Edits to a minibinder against a carbon monoxide dehydrogenase

The target was a carbon monoxide dehydrogenase from Chloroflexota, possibly a single domain of it.

Target sequence: MEFNYTYKVNASPEQLWSFVTDIPTVGLCIPGATDVSENEDGTYSGTVKIRVGPVALGLVGKLSVDNRDDNNRTITMTGEGADRKVPGNVRVKISMSVQDTNDSSSELTVNSDANIMGKLGEFGQGIIKRKADGIMKDFGQNLAKRVEA

Starting binder sequence: QTFPLDYDLDDPEGRRRFREKAREAWGDDEEAIDGFEALYRERASRGPFTERDKDFLQFLYQYALNQ

Predicted structure:
């Protein structure tokens, strides 16, 4: 299941890149995210509270950086998450990139490929996609507010 | 205790009874009941409920009842 989002921001690419590579900070732009912290091995842990249909989930997850290229402003990550009570898991590959745009503005591109397994996947792709789109719309608004402040 | 799978949600009385039954599990959480109704409608629109659909709908109802 693939997801693609682009966010235009009134900030320099340097400012945007510095913000999105601070993983605990950018992670808190996700609505319902809490306790995002860096582990000793350089991975990150956190929780995202998400309502899907009639169920309130508390996805506990871990994220690792696979590659970071500061010259090209690209970063790739792999994440995995599960809820304590609803069987199944989510595994996601995330790519973020920052581009210049005209007139001292910049753009964040987020691409991801998610595998949703077990009972969590039984909601179906339509419901999950609509939920993800809503979350990522809110993420973009929170990102812009924080970077442009 | 199971959730009935024979509601007609296009009938206002059927929808009312559906939501009254759902309140046993979700109480006053109207957002949760809206979510369950939407899922039920979507699965019913595919034709007769498959065994997977029945199992998932019952899982959600029982999960909410037993929190």

All structures and changes in binding were predicted by computation, and none was confirmed by measurement.

The first design carried Glu31→Met, in the binder's second helix. Versus the starting design, it was predicted to bind about equally well. Glu31 had lain against target Arg51 and formed a salt bridge with it. Methionine kept the contact without the charge, which suggested that the bridge itself added little. The edit was not kept.

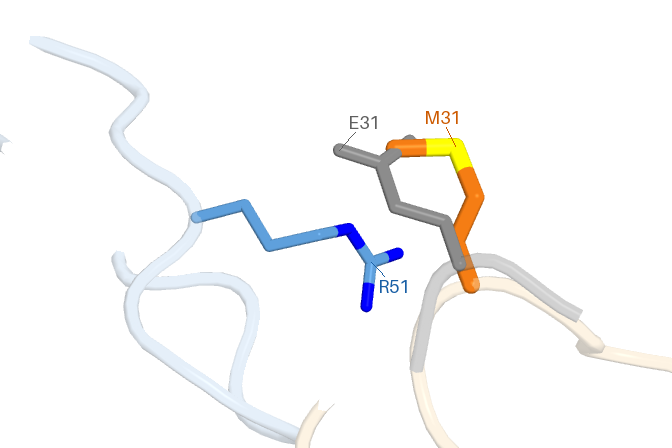
Glu31→Met beside target Arg51, with the old side chain in gray, the new one in orange and the target in blue. Each close-up shows one of several predicted models, with close polar atoms joined by dashes; the discussion ignores those that don't recur across predictions.

Phe56→Tyr and Tyr63→Glu, both in the third helix, together produced far weaker predicted binding, and no reliable pose emerged. Phe56 had rested on target Glu122 and Phe123, and Tyr63 on target Lys85 and Val86. Burying a hydroxyl or trading a ring for a charge could each have been costly, but the two could not be separated. Both were dropped.

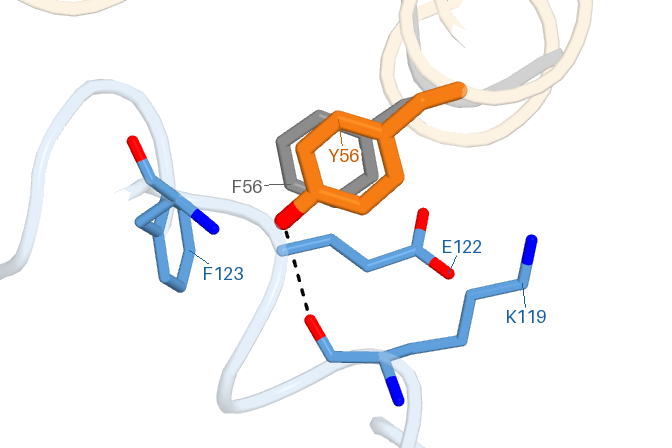
Phe56→Tyr with target Lys119, Glu122 and Phe123.

With Phe59→Tyr, in the third helix, predicted affinity rose above that of the starting design. Phe59 had touched target Val86, Pro87 and Lys119, whereas tyrosine kept only Lys119. Binder Leu60 gained contact with target Pro54, and binder Arg52 stopped packing against target Glu122. A more polar ring may suit a place beside lysine, though the contacts did not clearly explain the gain. This became the best design so far.

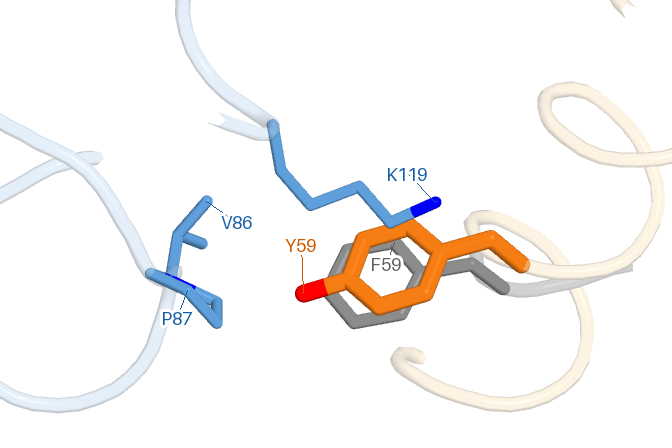
Phe59→Tyr with target Val86, Pro87 and Lys119.

The next design combined Gly35→Ala, in the second helix, with the reversal Tyr59→Phe. Here the edits lowered predicted binding. Alanine pressed on target Gly53 and Pro54, which glycine had only grazed, and Phe59 recovered its old contacts. Among other shifts, binder Glu31 lost its salt bridge, Leu39 left target Ile127 and Leu60 left target Pro54. Undoing a favorable edit plausibly contributed, so alanine's own effect stayed unclear. Neither was kept.

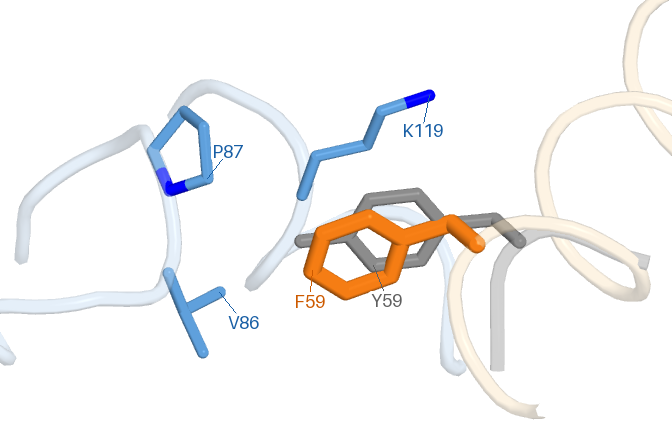
Tyr59→Phe with target Val86, Pro87 and Lys119.

Versus the best design so far, Glu31→Met with Ala32→Gly was predicted to bind worse. Met31 again touched target Arg51 without a salt bridge, while Gly32 scarcely reached target Pro54, where alanine's methyl had rested. Since Met31 alone had been neutral earlier, suspicion fell on glycine, which removes a nonpolar contact and tends to loosen a helix. The pair was dropped.

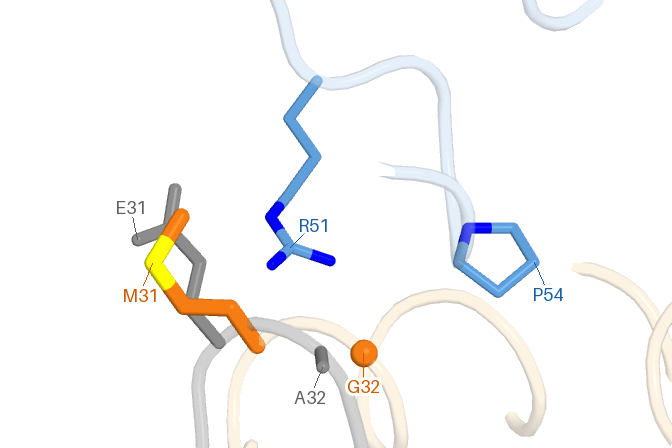
Glu31→Met and Ala32→Gly with target Arg51 and Pro54.

What Leu39→Tyr and Arg43→Tyr produced, in the second helix, was tighter predicted binding. Leu39 had touched only target Ile127. Tyr39 spread across target Pro54, Phe123 and Ile127 and hydrogen-bonded to the Phe123 backbone. Tyr43 gave up arginine's hydrogen bonds to the backbone of target Glu122 and Phe123, only brushing Glu122, and binder Phe56 gained target Lys119. Wider coverage of the nonpolar surface was a plausible reason, although neither edit was tested alone. Both were carried forward.

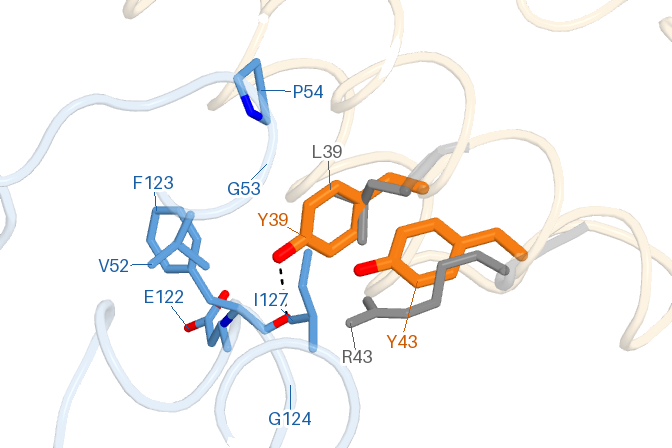
Leu39→Tyr and Arg43→Tyr with target residues including Pro54, Glu122, Phe123 and Ile127.

With Asp29→Tyr and Leu60→Ser, predicted affinity sank far below that of the best design so far, and the complex could not be modelled with confidence. Asp29, in the loop before the second helix, had formed a salt bridge with target Arg51. Leu60, in the third helix, had spanned target Pro54 and Phe123, which a small polar serine would cover poorly. Either loss could have mattered, and both edits were discarded.

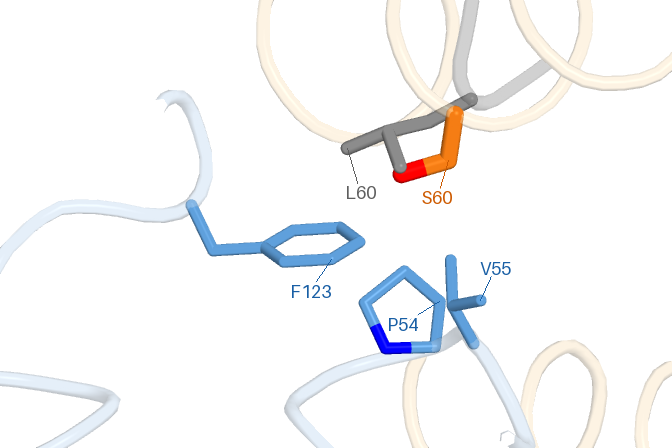
Leu60→Ser with target Pro54, Val55 and Phe123.

Next came Arg52→Val, in the third helix, and here the edit lowered predicted binding. Neither side chain held a steady target contact in this background, and the only change was that binder Tyr39 gained target Gly53, so the contacts did not explain the result. Valine's poorer fit to helices, or the loss of a positive charge near target Glu122, might have been responsible. Arg52 stayed.

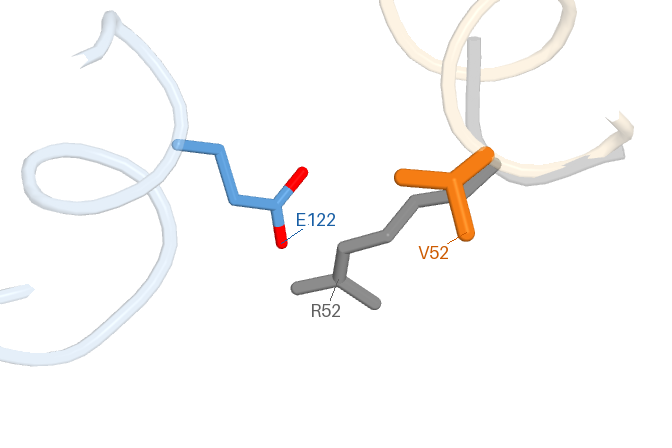
Arg52→Val with target Glu122.

Versus the best design so far, Glu31→Asp with Ala32→Gly was computed to bind worse. The shorter aspartate still touched target Arg51 but made no salt bridge, and Gly32 again had little hold on target Pro54. The result was consistent with a need for alanine's methyl, though aspartate, itself a poor helix former, may have shared the cost. Neither edit was kept.

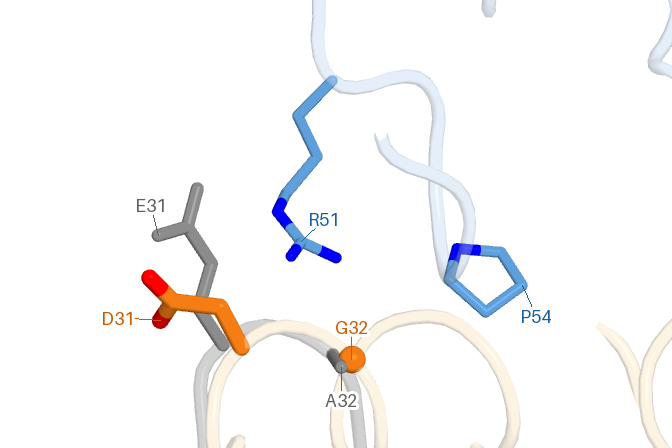
Glu31→Asp and Ala32→Gly with target Arg51 and Pro54.

What Phe56→His produced was weaker predicted binding. Phenylalanine had lain against target Lys119, Glu122 and Phe123, and histidine retained only the last two. This site appeared to prefer a larger, less polar ring, able to cover both the target's phenyl group and the carbon stems of its charged neighbors. Phe56 stayed.

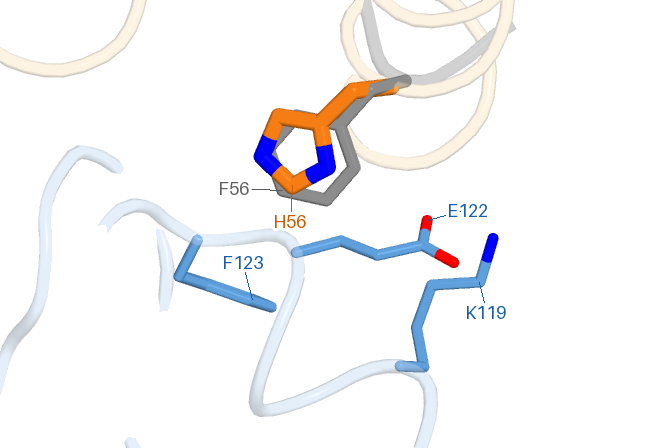
Phe56→His with target Lys119, Glu122 and Phe123.

With Asp29→Glu and Phe36→Leu, predicted affinity fell far below that of the best design so far. Glu29 kept the charge but lost the salt bridge to target Arg51. Leu36, in the second helix, still touched target Pro54, but binder Tyr39 lost both Pro54 and its hydrogen bond to target Phe123. New contacts from binder Glu42 to target Ile127 and Arg130 did not compensate. Loop geometry and aromatic packing on proline may both have suffered, and the pair was dropped.

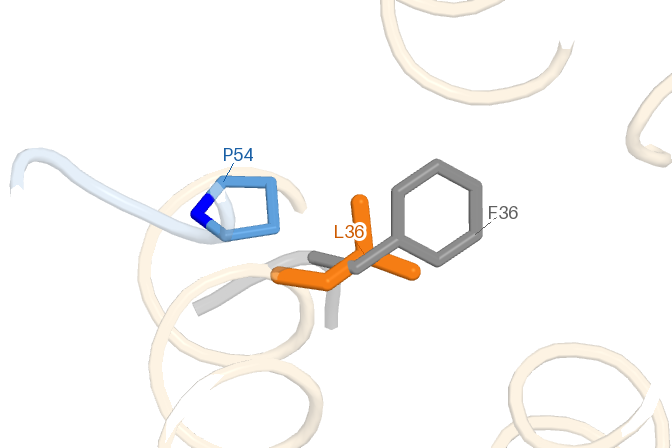
Phe36→Leu with target Pro54.

The following design carried Ala32→Gly and Phe36→Glu. Here the edits lowered predicted binding sharply and left no dependable pose. Both original side chains had rested on target Pro54. Removing one and putting a charge in place of the other probably stripped that proline of much of its nonpolar cover. Both edits were discarded.

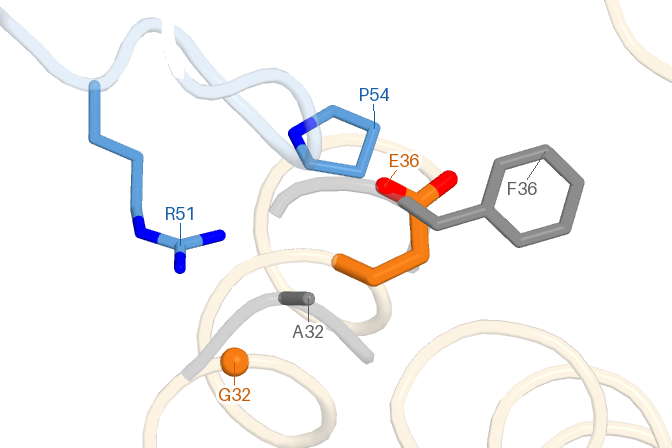
Phe36→Glu and Ala32→Gly, laid onto the earlier design's pose, with target Arg51 and Pro54.

Versus the best design so far, Tyr39→Trp with Tyr59→Glu was predicted to bind far worse, again without a trustworthy pose. Tryptophan may have been too bulky for tyrosine's place among target Pro54, Phe123 and Ile127. Glutamate could in principle have paired with target Lys119, but it removed the ring that had lain against that residue. The cause could not be assigned, and neither edit was kept.

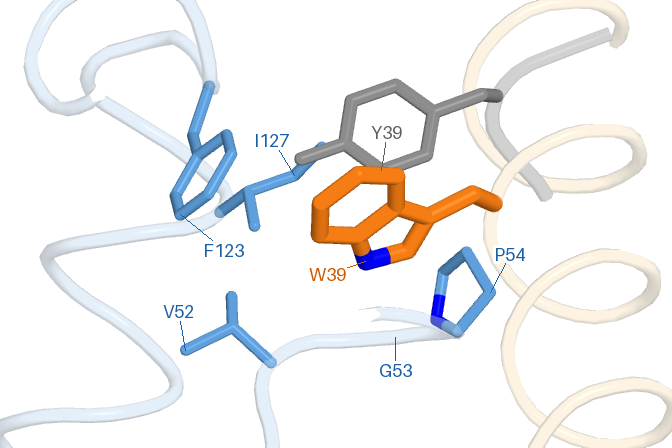
Tyr39→Trp with target residues including Pro54, Phe123 and Ile127.

What Asp29→Asn and Tyr39→Phe produced was much weaker predicted binding, with a shifted pose. Neutral Asn29 lost the salt bridge and hardly reached target Arg51. Phe39, lacking the hydroxyl, lost the hydrogen bond to target Phe123 and settled against target Val52, Gly53, Pro54, Gly124 and Ile127. Despite gains elsewhere, binder Phe56, Leu60 and Tyr63 each lost a contact. The two polar links may have helped to position the binder, and the pair was dropped.

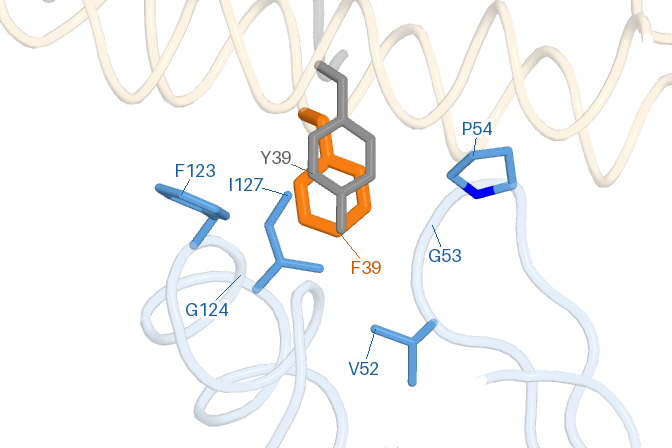
Tyr39→Phe with target residues including Val52, Pro54, Phe123 and Ile127.

With Ala38→Tyr and Tyr39→Val, predicted affinity rose above that of the best design so far. Ala38 had made no lasting contact, whereas Tyr38 lay on target Ile127 and hydrogen-bonded to target Arg130. Val39 kept target Phe123 and Ile127 but gave up Pro54 and the backbone hydrogen bond. Binder Glu42 gained Ile127 and a salt bridge to Arg130, and binder Tyr43 hydrogen-bonded to the backbone of target Glu122. The pair seemed to extend the grip along the target's helical surface, and both edits were carried forward.

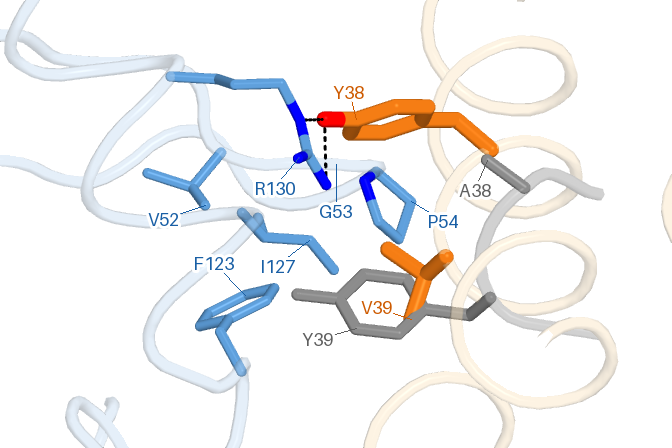
Tyr39→Val and Ala38→Tyr with target residues including Pro54, Phe123, Ile127 and Arg130.

The design after that carried Gly35→Glu, and here the edit lowered predicted binding. Glutamate filled the space beside target Gly53 and Pro54 and formed a salt bridge with target Arg130. However, binder Tyr38 and Glu42 lost their polar bonds to that arginine, and Val39 lost target Phe123. The new side chain apparently competed with existing partners and crowded the interface. Gly35 stayed.

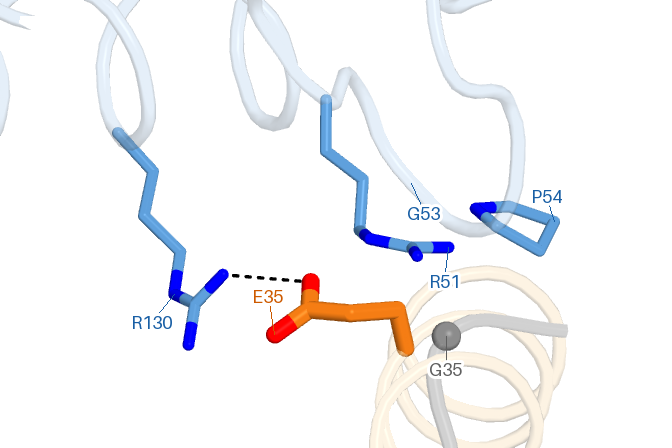
Gly35→Glu with target Arg51, Gly53, Pro54 and Arg130.

The best design overall carried Ala38→Tyr, Leu39→Val, Arg43→Tyr and Phe59→Tyr relative to the start. It was predicted to bind far better than the starting design, with a confidently modelled interface.

Final binder sequence: QTFPLDYDLDDPEGRRRFREKAREAWGDDEEAIDGFEYVYREYASRGPFTERDKDFLQYLYQYALNQ

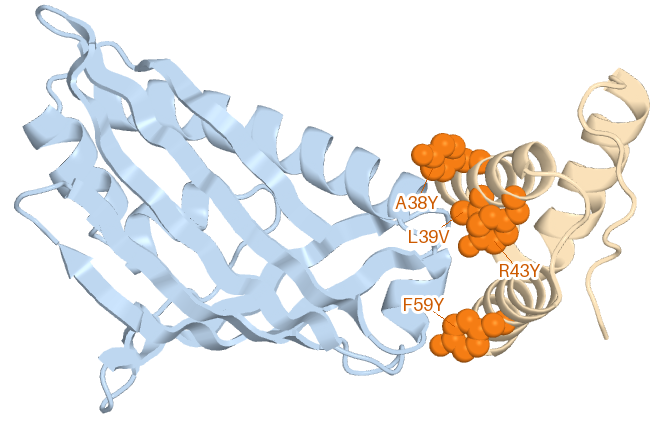
The whole final complex, with the target in pale blue, the binder in pale orange and the side chains that differ from the start as orange spheres.

For this target, the predictions favored nonpolar cover over Pro54, Phe123 and Ile127, with polar partners around it. Binder Trp26, Ala32, Phe36 and Leu60 surrounded target Pro54, while Val39, Tyr43, Phe56 and Leu60 met target Phe123. Position 56 favored phenylalanine over histidine, and position 59, against target Lys119, favored tyrosine over phenylalanine. Position 39 accommodated tyrosine, or valine when Tyr38 stood beside it. Binder Tyr63 covered target Val55, Lys85 and Val86.

Among the polar contacts, binder Tyr38 and Glu42 shared target Arg130, Tyr43 bonded to the backbone of target Glu122 and Phe123, and Gln67 reached target Lys85. Binder Glu31 paired with target Arg51, although methionine had served about as well there.

The predictions argued against histidine at binder position 56, valine at 52 and glutamate at 35, where glycine remained the favored residue. Designs with glycine at 32, a replacement for Asp29, or a small polar or acidic residue at 36, 59, 60 or 63 also fared poorly, though that evidence came only from paired edits. A new salt bridge was not favored when it displaced contacts already in place.